Biochemist: The target is a thioesterase domain-containing protein from Cellulosimicrobium composti.

Target sequence: MGSTGVQGTMLHCFHHAGGDRRAFRHWARLGPQVRVVAYDDDASGPEPIVATARRWWRGVPDPSGVYYGHSMGALVAYEAAAAAESLGGVGPRAVVLGAPPGRHARRCLDRVGGRPTDRLTRDLARVRRYVPSRAALRVPVHVVRGTLDDVVGEADALEWTARGGPGSRHHRLPGAGHLFHHVPDDVLTDLVRAVAATPTGPDALVGPDASDGPDALAGLDALVTDRGSAGAVA

Starting nanobody: EVQLVESGGGLVQAGGSLRLSCAASGSIGSIRVMGWYRQAPGKQRVVVASINSAGRTDYSNSVKGRFTISRDNAKNTVYLQMNSLKPEDTAVYYCWLEDSLILAYWGQGTQVTVSS

The two are predicted to dock like this:
């Protein structure tokens, strides 16, 4: 048999407002060393995002690995990690927040074009009412922002980056808008793969500073660094 | 459902030019971002150019100064003017758009081949 008991890192994925788990259908390309599991947000009525995240965390068979959440799903991923830390249970070793709306953006997400659905309406109301349950996580938070995102700007990204533990970073995704998790963008998936490959605990072998050049970490920095293009702030 | 139709690809000599078009049709909301990816044989798919509803653009370093993205909001169409083409620009070019906070769509791709 190949590797001795190591199957790969779990990546738990949480979709944006109005979406579902199919938003991650092409993320299977991260494998085989990253096992992607995507979840539908099935909250009924006005269930708060914190409550949804805690219910997911208590019910999921294996809450370890890495969490990726996009937009509303970033709030769910953050709060699921917060639940693990607050309740003393198993949680992720890092969280990736794609396009996480900060305080101001959460109250301005209301006039999305396109076809309004009951799901989108419910989810936007939940985002508007959301308040983070904790000031910060102990684990690293990786914030990914599209440089052309006119909803989530740099101030939103800095707000969320400040809520992570040591090793937290803000990553700019060149040319991306708000819903970049839908698009088969290898820059994004390489970033996520690199995060999944990075040991982050008391027993981590090498930190980013000690080896600024491991191909995985160096590739991460090179792929998402700011290139001077201005991103919109909604 | 939204459909994206790319056109304008083909074979061209190094130093030449091509103009790609991508027209969006169907039940489209407000289009926030339109852009182009490319994928060369055996390579990763990478973004080359994007433009948002306010007209702000972003380009990869490999194409900056040679490619120009533009959009026609009345036609829901994005264009990529590709000048000074090089053999390393040979790829399938895919357009994509983001129509709100809900969905992103992408097309089937159009082949661009630059002969040396």
């Amino acid at each position: 048999m190949g590797s001795t008991g190591v199957q790969g890192t779990m990546l738990h994925c949480f979709h944006h407002a109005g979406g579902d788990r199919r938003a991650f259908r092409h993320w299977a390309r991260l494998g085989p060393q990253v096992r992607v599991v995507a979840y539908d947000d099935d909250a009924s009525g006005p269930e708060p995002i914190v409550a949804t995240a805690r219910r997911w965390w208590r019910g999921v068979p294996d809450p370890s690995g890495v969490y990726y959440g996009h937009s509303m799903g970033a709030l769910v991923a953050y709060e699921a990690a917060a639940a693990a830390e607050s309740l003393g249970g198993v949680g992720p070793r890092a969280v990736v927040l794609g396009a996480p709306p900060g305080r101001h953006a959460r109250r301005c997400l209301d006039r999305v074009g396109g076809r309004p659905t009951d799901r989108l309406t419910r989810d936007l109301a939940r985002v508007r009412r959301y308040v983070p349950s904790r000031a910060a996580l102990r684990v690293p938070v990786h914030v990914v922002r599209g440089t052309l995102d006119d909803v989530v700007g740099e101030a939103d990204a800095l707000e969320w980056t400040a809520r992570g533990g040591p090793g937290s970073r803000h990553h700019r995704l060149p040319g991306a808008g708000h819903l970049f998790h839908h698009v088969p963008d290898d820059v994004l998936t390489d970033l996520v793969r690199a995060v999944a490959a990075t040991p982050t605990g008391p027993d981590a072998l090498v930190g980013p500073d000690a080896s600024d050049g491991p191909d995985a970490l160096a590739g991460l920095d090179a792929l998402v660094t700011d290139r001077g293009s201005a991103g919109a702030v909604a | 459902e939204v459909q994206l139709v790319e056109s304008g690809g083909g074979l061209v000599q190094a130093g030449g030019s091509l103009r790609l078009s991508c027209a969006a049709s169907g039940s489209i909301g407000s289009i926030r971002v339109m852009g182009w990816y490319r994928q060369a044989p055996g390579k990763q798919r990478v973004v080359v150019a994007s433009i948002n509803s306010a007209g702000r653009t972003d380009y990869s370093n490999s194409v900056k100064g040679r490619f120009t993205i533009s959009r026609d909001n009345a036609k829901n169409t994005v264009y990529l003017q590709m000048n000074s083409l090089k053999p390393e620009d040979t790829a399938v070019y895919y357009c994509w758009l983001e129509d709100s906070l809900i969905l992103a769509y992408w097309g089937q791709g159009t082949q661009v081949t630059v002969s040396s």

Structural biologist: All structures and binding outcomes here are computed from models of the two proteins together, not measured.

Biochemist: Numbering each chain sequentially, how does the binder mutant with S50N and E98M fare?

Structural biologist: It is predicted to be damaging. Originally, S50 in CDR2 hydrogen-bonds to the target's G175 backbone, and E98 in CDR3 to the backbone of target H178 and L179. Methionine cannot replace that carboxylate, but the mutant has no reliable placement, and neither edit is isolated.

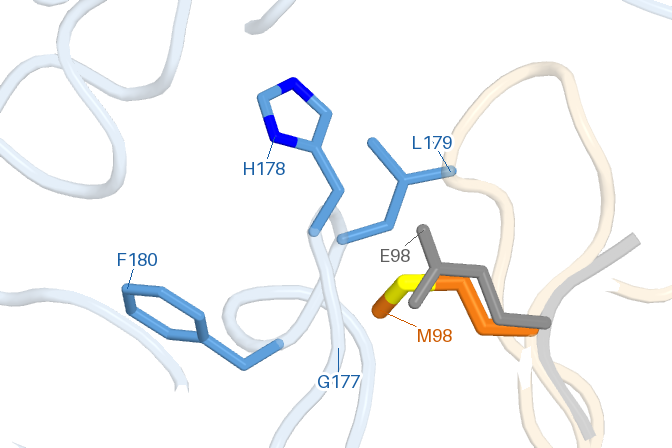
E98M is overlaid on the earlier pose near target G177 to F180, with the old side chain gray, the new orange and target residues blue. Throughout, dashed lines are the polar contacts of just the one model drawn; the text goes by what most predictions agree on, which may be fewer bonds.

Biochemist: What about T57E with L101V?

Structural biologist: The pair is predicted to be damaging. T57 in CDR2 only grazes target L148, while L101 in CDR3 rests against target L109 and H178. The new complex is too uncertain to show why it suffers.

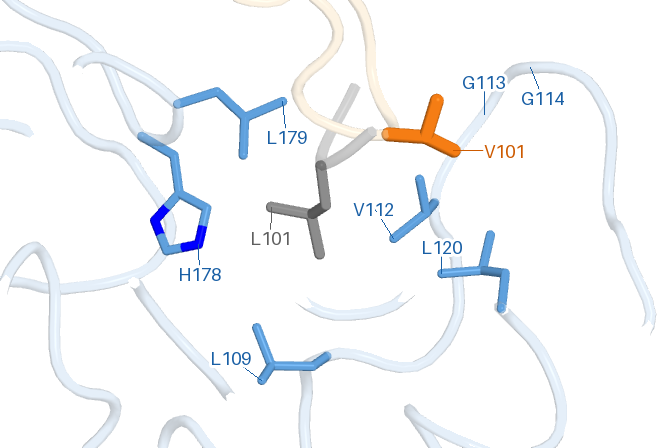
L101V is overlaid on the earlier pose near target L109, V112 and H178.

Biochemist: And T57R alone?

Structural biologist: That is also predicted to be damaging. No dependable pose emerges, and threonine's faint contact with target L148 doesn't explain the result.

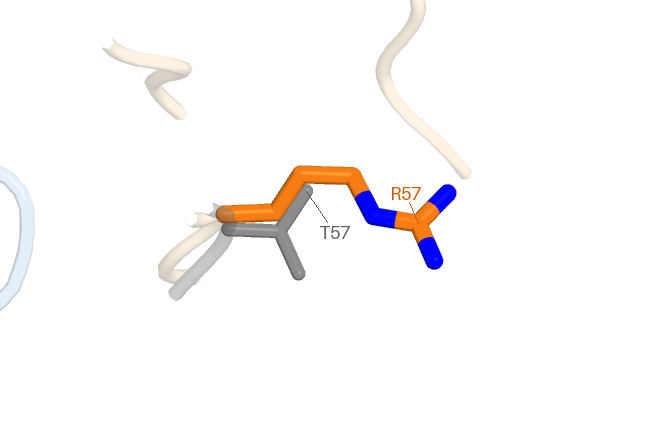
T57R appears with no target residue near enough to draw.

Biochemist: What does S50Q do?

Structural biologist: The prediction is damaging, with the binding position unresolved. Serine sits against target G175, so glutamine may be too long to fit there.

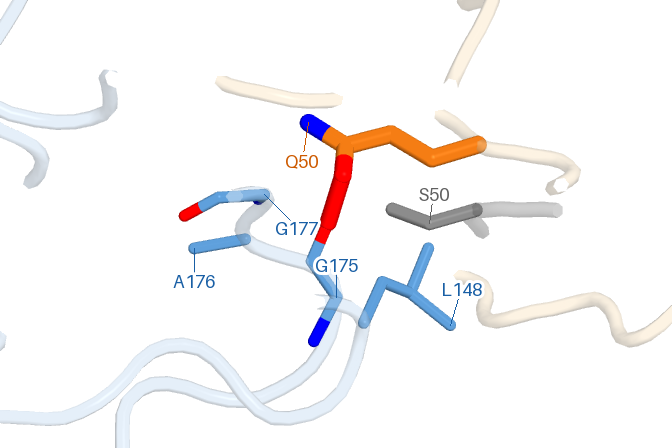
S50Q is shown beside target L148 and G175 to G177.

Biochemist: What about E98D, which keeps the charge?

Structural biologist: It is predicted to be damaging, and the binder cannot be placed confidently. Aspartate is one carbon shorter and may fall short of the backbone at target H178 and L179. Charge alone seems insufficient.

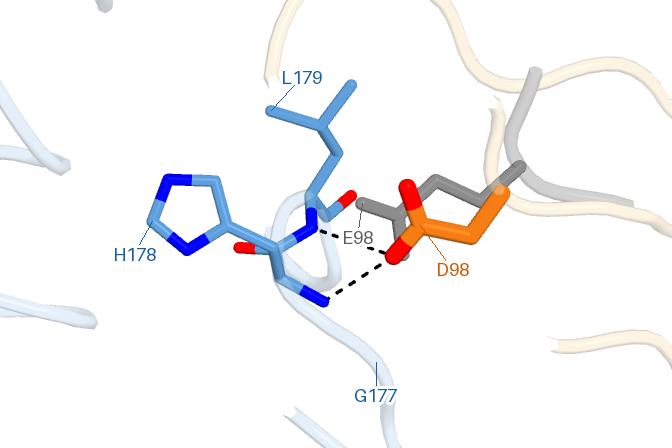
E98D is shown with target G177, H178 and L179.

Biochemist: How does L103G in CDR3 fare?

Structural biologist: It is predicted to be advantageous and becomes the best design so far. Leucine lies against target H182, whereas glycine only brushes H182 and L179. The pose shifts, and binder I102 loses its backbone hydrogen bond to target H16 and its contact with L120. Those losses don't explain the gain; perhaps a smaller, more flexible residue lets the loop settle.

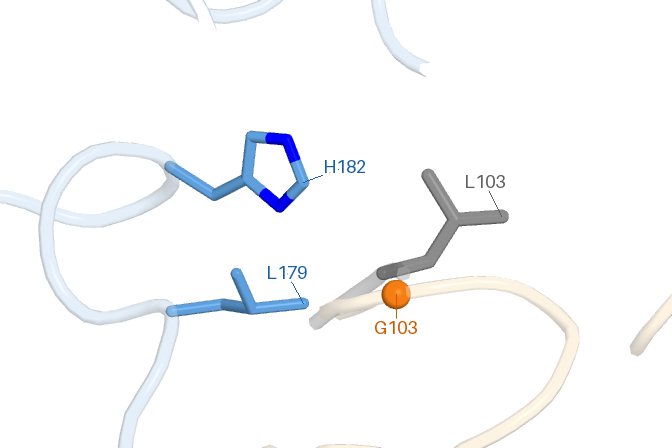
L103G is shown beside target L179 and H182.

Biochemist: Carrying L103G forward, what does S100Q do?

Structural biologist: It is predicted to be tolerated, with no real change, and isn't kept. This CDR3 serine rests on target G113, while glutamine merely skims V112 and G113. Binder W106 trades target V183 for P184.

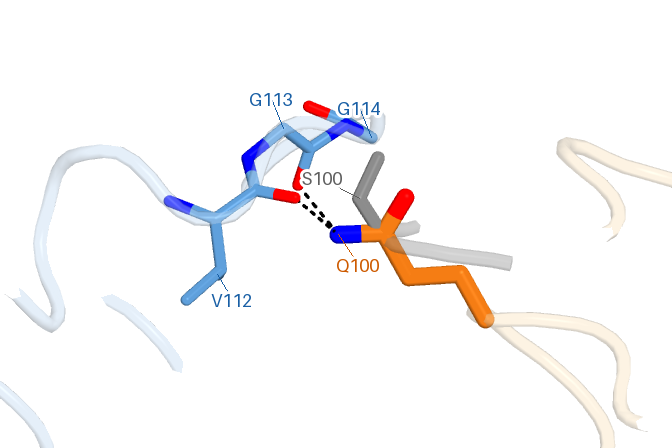
S100Q is shown near target V112, G113 and G114.

Biochemist: And D58K in CDR2?

Structural biologist: The charge reversal is predicted to be damaging. Aspartate hydrogen-bonds to target T147 and the G175 backbone. Lysine cannot accept such bonds, a plausible cause, though the mutant's pose is uncertain.

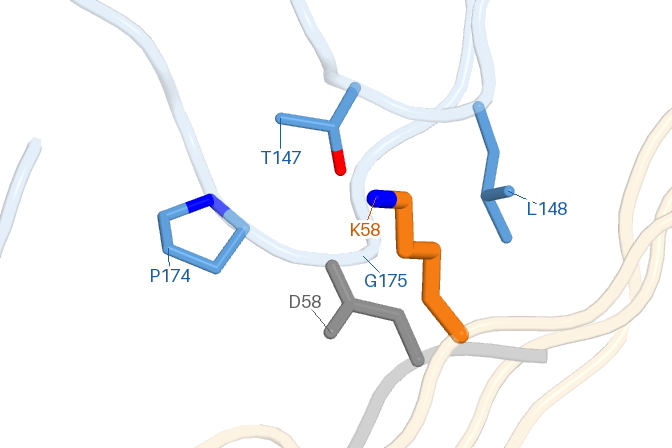
D58K is shown with target T147, L148, P174 and G175.

Biochemist: What about D58E with L101I?

Structural biologist: Together they are predicted to be tolerated, about level with the best design so far, and aren't kept. Glutamate retains the bond to target T147 but not G175. Binder position 101 goes from grazing target R115 to leaning on V112. The pose shifts, costing hydrogen bonds to target H182 and D186, so gains and losses may cancel.

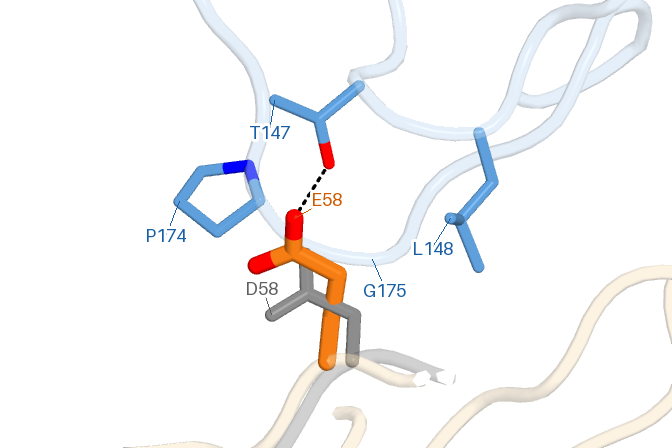
D58E is shown among target T147, L148, P174 and G175.

Biochemist: How does S53N in CDR2 fare?

Structural biologist: The prediction is tolerated but neutral, so serine stays. Serine has no consistent partner, and asparagine only just reaches target D150, apparently too little to matter.

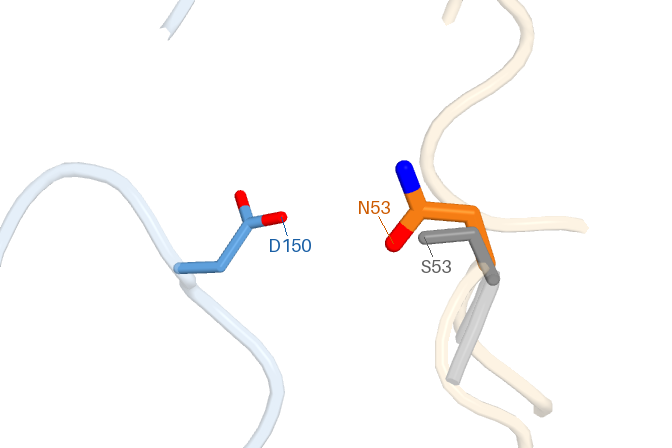
S53N is shown near target D150.

Biochemist: And D58L?

Structural biologist: This mutant is predicted to be damaging. Leucine sits against target P174 and G175 but loses aspartate's hydrogen bonds, and binder R45 loses its backbone bond to target D186. Alongside the lysine and glutamate results, this suggests position 58 needs a hydrogen-bond acceptor.

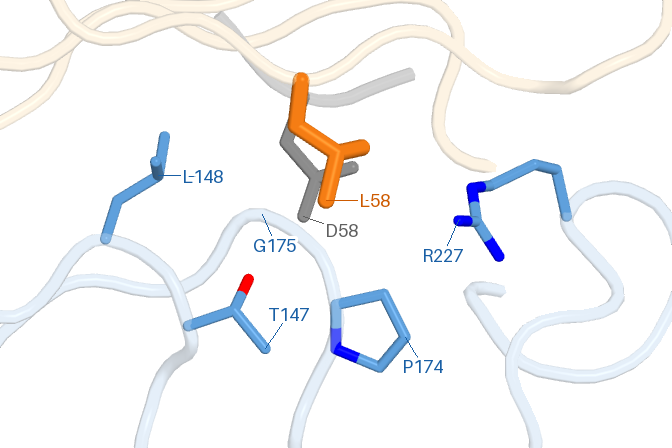
D58L is shown with target T147, L148, P174, G175 and R227.

Biochemist: What happens with D58E and E98I?

Structural biologist: They are predicted to be severely damaging, leaving no trustworthy pose. Since D58E is tolerated alongside L101I, suspicion falls on isoleucine, whose side chain cannot hydrogen-bond to target H178 and L179, although this mutant doesn't isolate it.

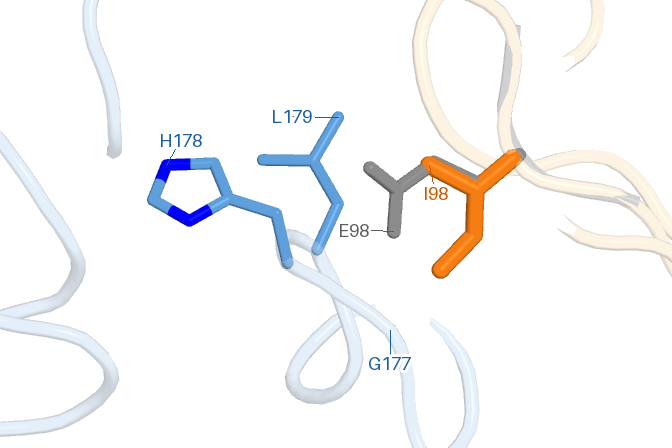
E98I is overlaid on the earlier pose beside target G177, H178 and L179.

Biochemist: What about G103R?

Structural biologist: It is predicted to be damaging. Arginine only brushes target L179, and the pose shifts. Binder L101 and A104 gain nonpolar contacts, but the backbone hydrogen bonds from binder R45 to target D186 and from A104 to target H182 disappear. As with leucine, bulk here seems unfavorable.

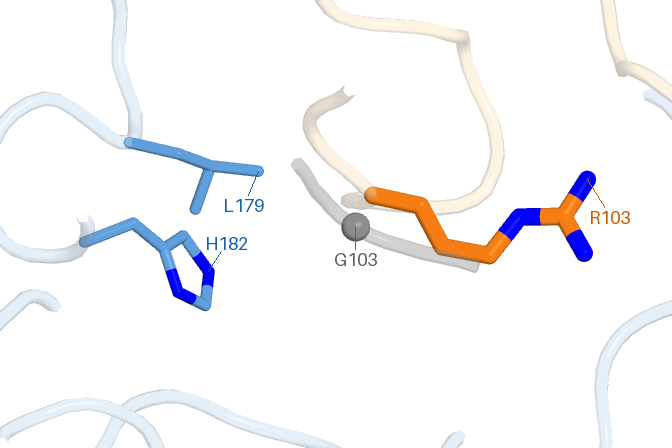
G103R is shown beside target L179 and H182.

Biochemist: And S50G with S53R?

Structural biologist: This pair is predicted to be strongly advantageous and becomes the best design so far. R53 forms a salt bridge with target D150, where serine had no steady contact. G50 gives up the hydrogen bond to target G175, as does binder D58, and binder A104 loses its bond to target H182. In the framework, Q44 gains a hydrogen bond to target R193, while R45 and V47 gain contacts with target V183 and G175. The charge pair and extra room may both help, but their contributions can't be separated.

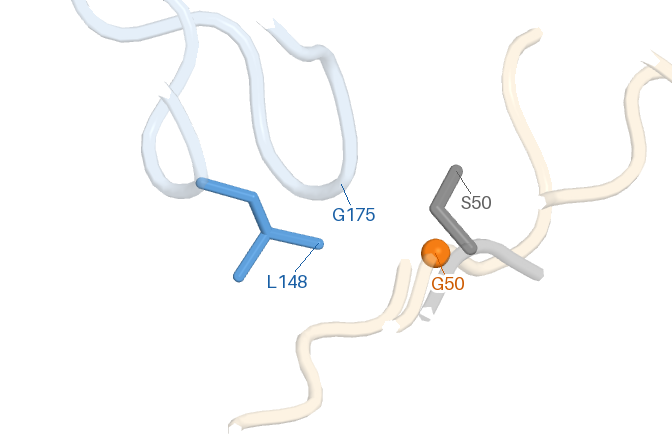
S50G is shown near target L148 and G175.

Biochemist: With those edits kept, what do E98M and L101G do?

Structural biologist: They are predicted to be severely damaging, and no convincing complex emerges. The edits remove both the carboxylate that bonds to the target backbone and the leucine now nestled against target V112 and L124. Either loss could matter.

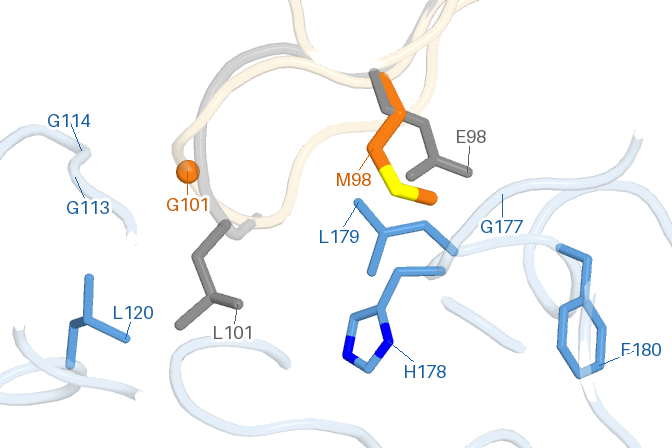
E98M and L101G are overlaid on the earlier pose near target G113, G114, L120 and G177 to F180.

Biochemist: Which design is best overall?

Structural biologist: The one carrying S50G, S53R and L103G, predicted to be far better than the start, with a confidently modelled interface.

Final nanobody: EVQLVESGGGLVQAGGSLRLSCAASGSIGSIRVMGWYRQAPGKQRVVVAGINRAGRTDYSNSVKGRFTISRDNAKNTVYLQMNSLKPEDTAVYYCWLEDSLIGAYWGQGTQVTVSS

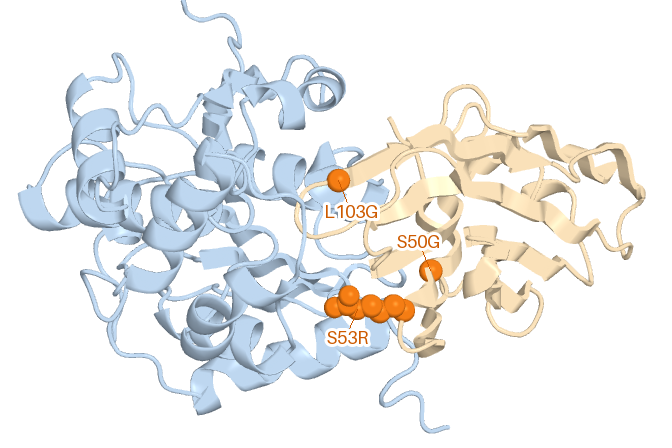
The final complex shows the target in pale blue and the binder in pale orange, with side chains that differ from the start as orange spheres.

Biochemist: What does this target want from a binder?

Structural biologist: The predictions favor glutamate at binder position 98 to reach the target's H178 and L179 backbone, and an acidic residue at 58 for target T147. They favor glycine at 103 and, as a pair, glycine at 50 with arginine at 53 facing target D150. Around these, binder R32 also pairs with D150, L101 covers a hydrophobic patch, and framework Y37, Q44, R45 and W106 engage the target's stretch from H182 to R193. The predictions argue against shortening E98 or making it nonpolar, lysine or leucine at 58, arginine at 57, and bulky side chains at 50 or 103.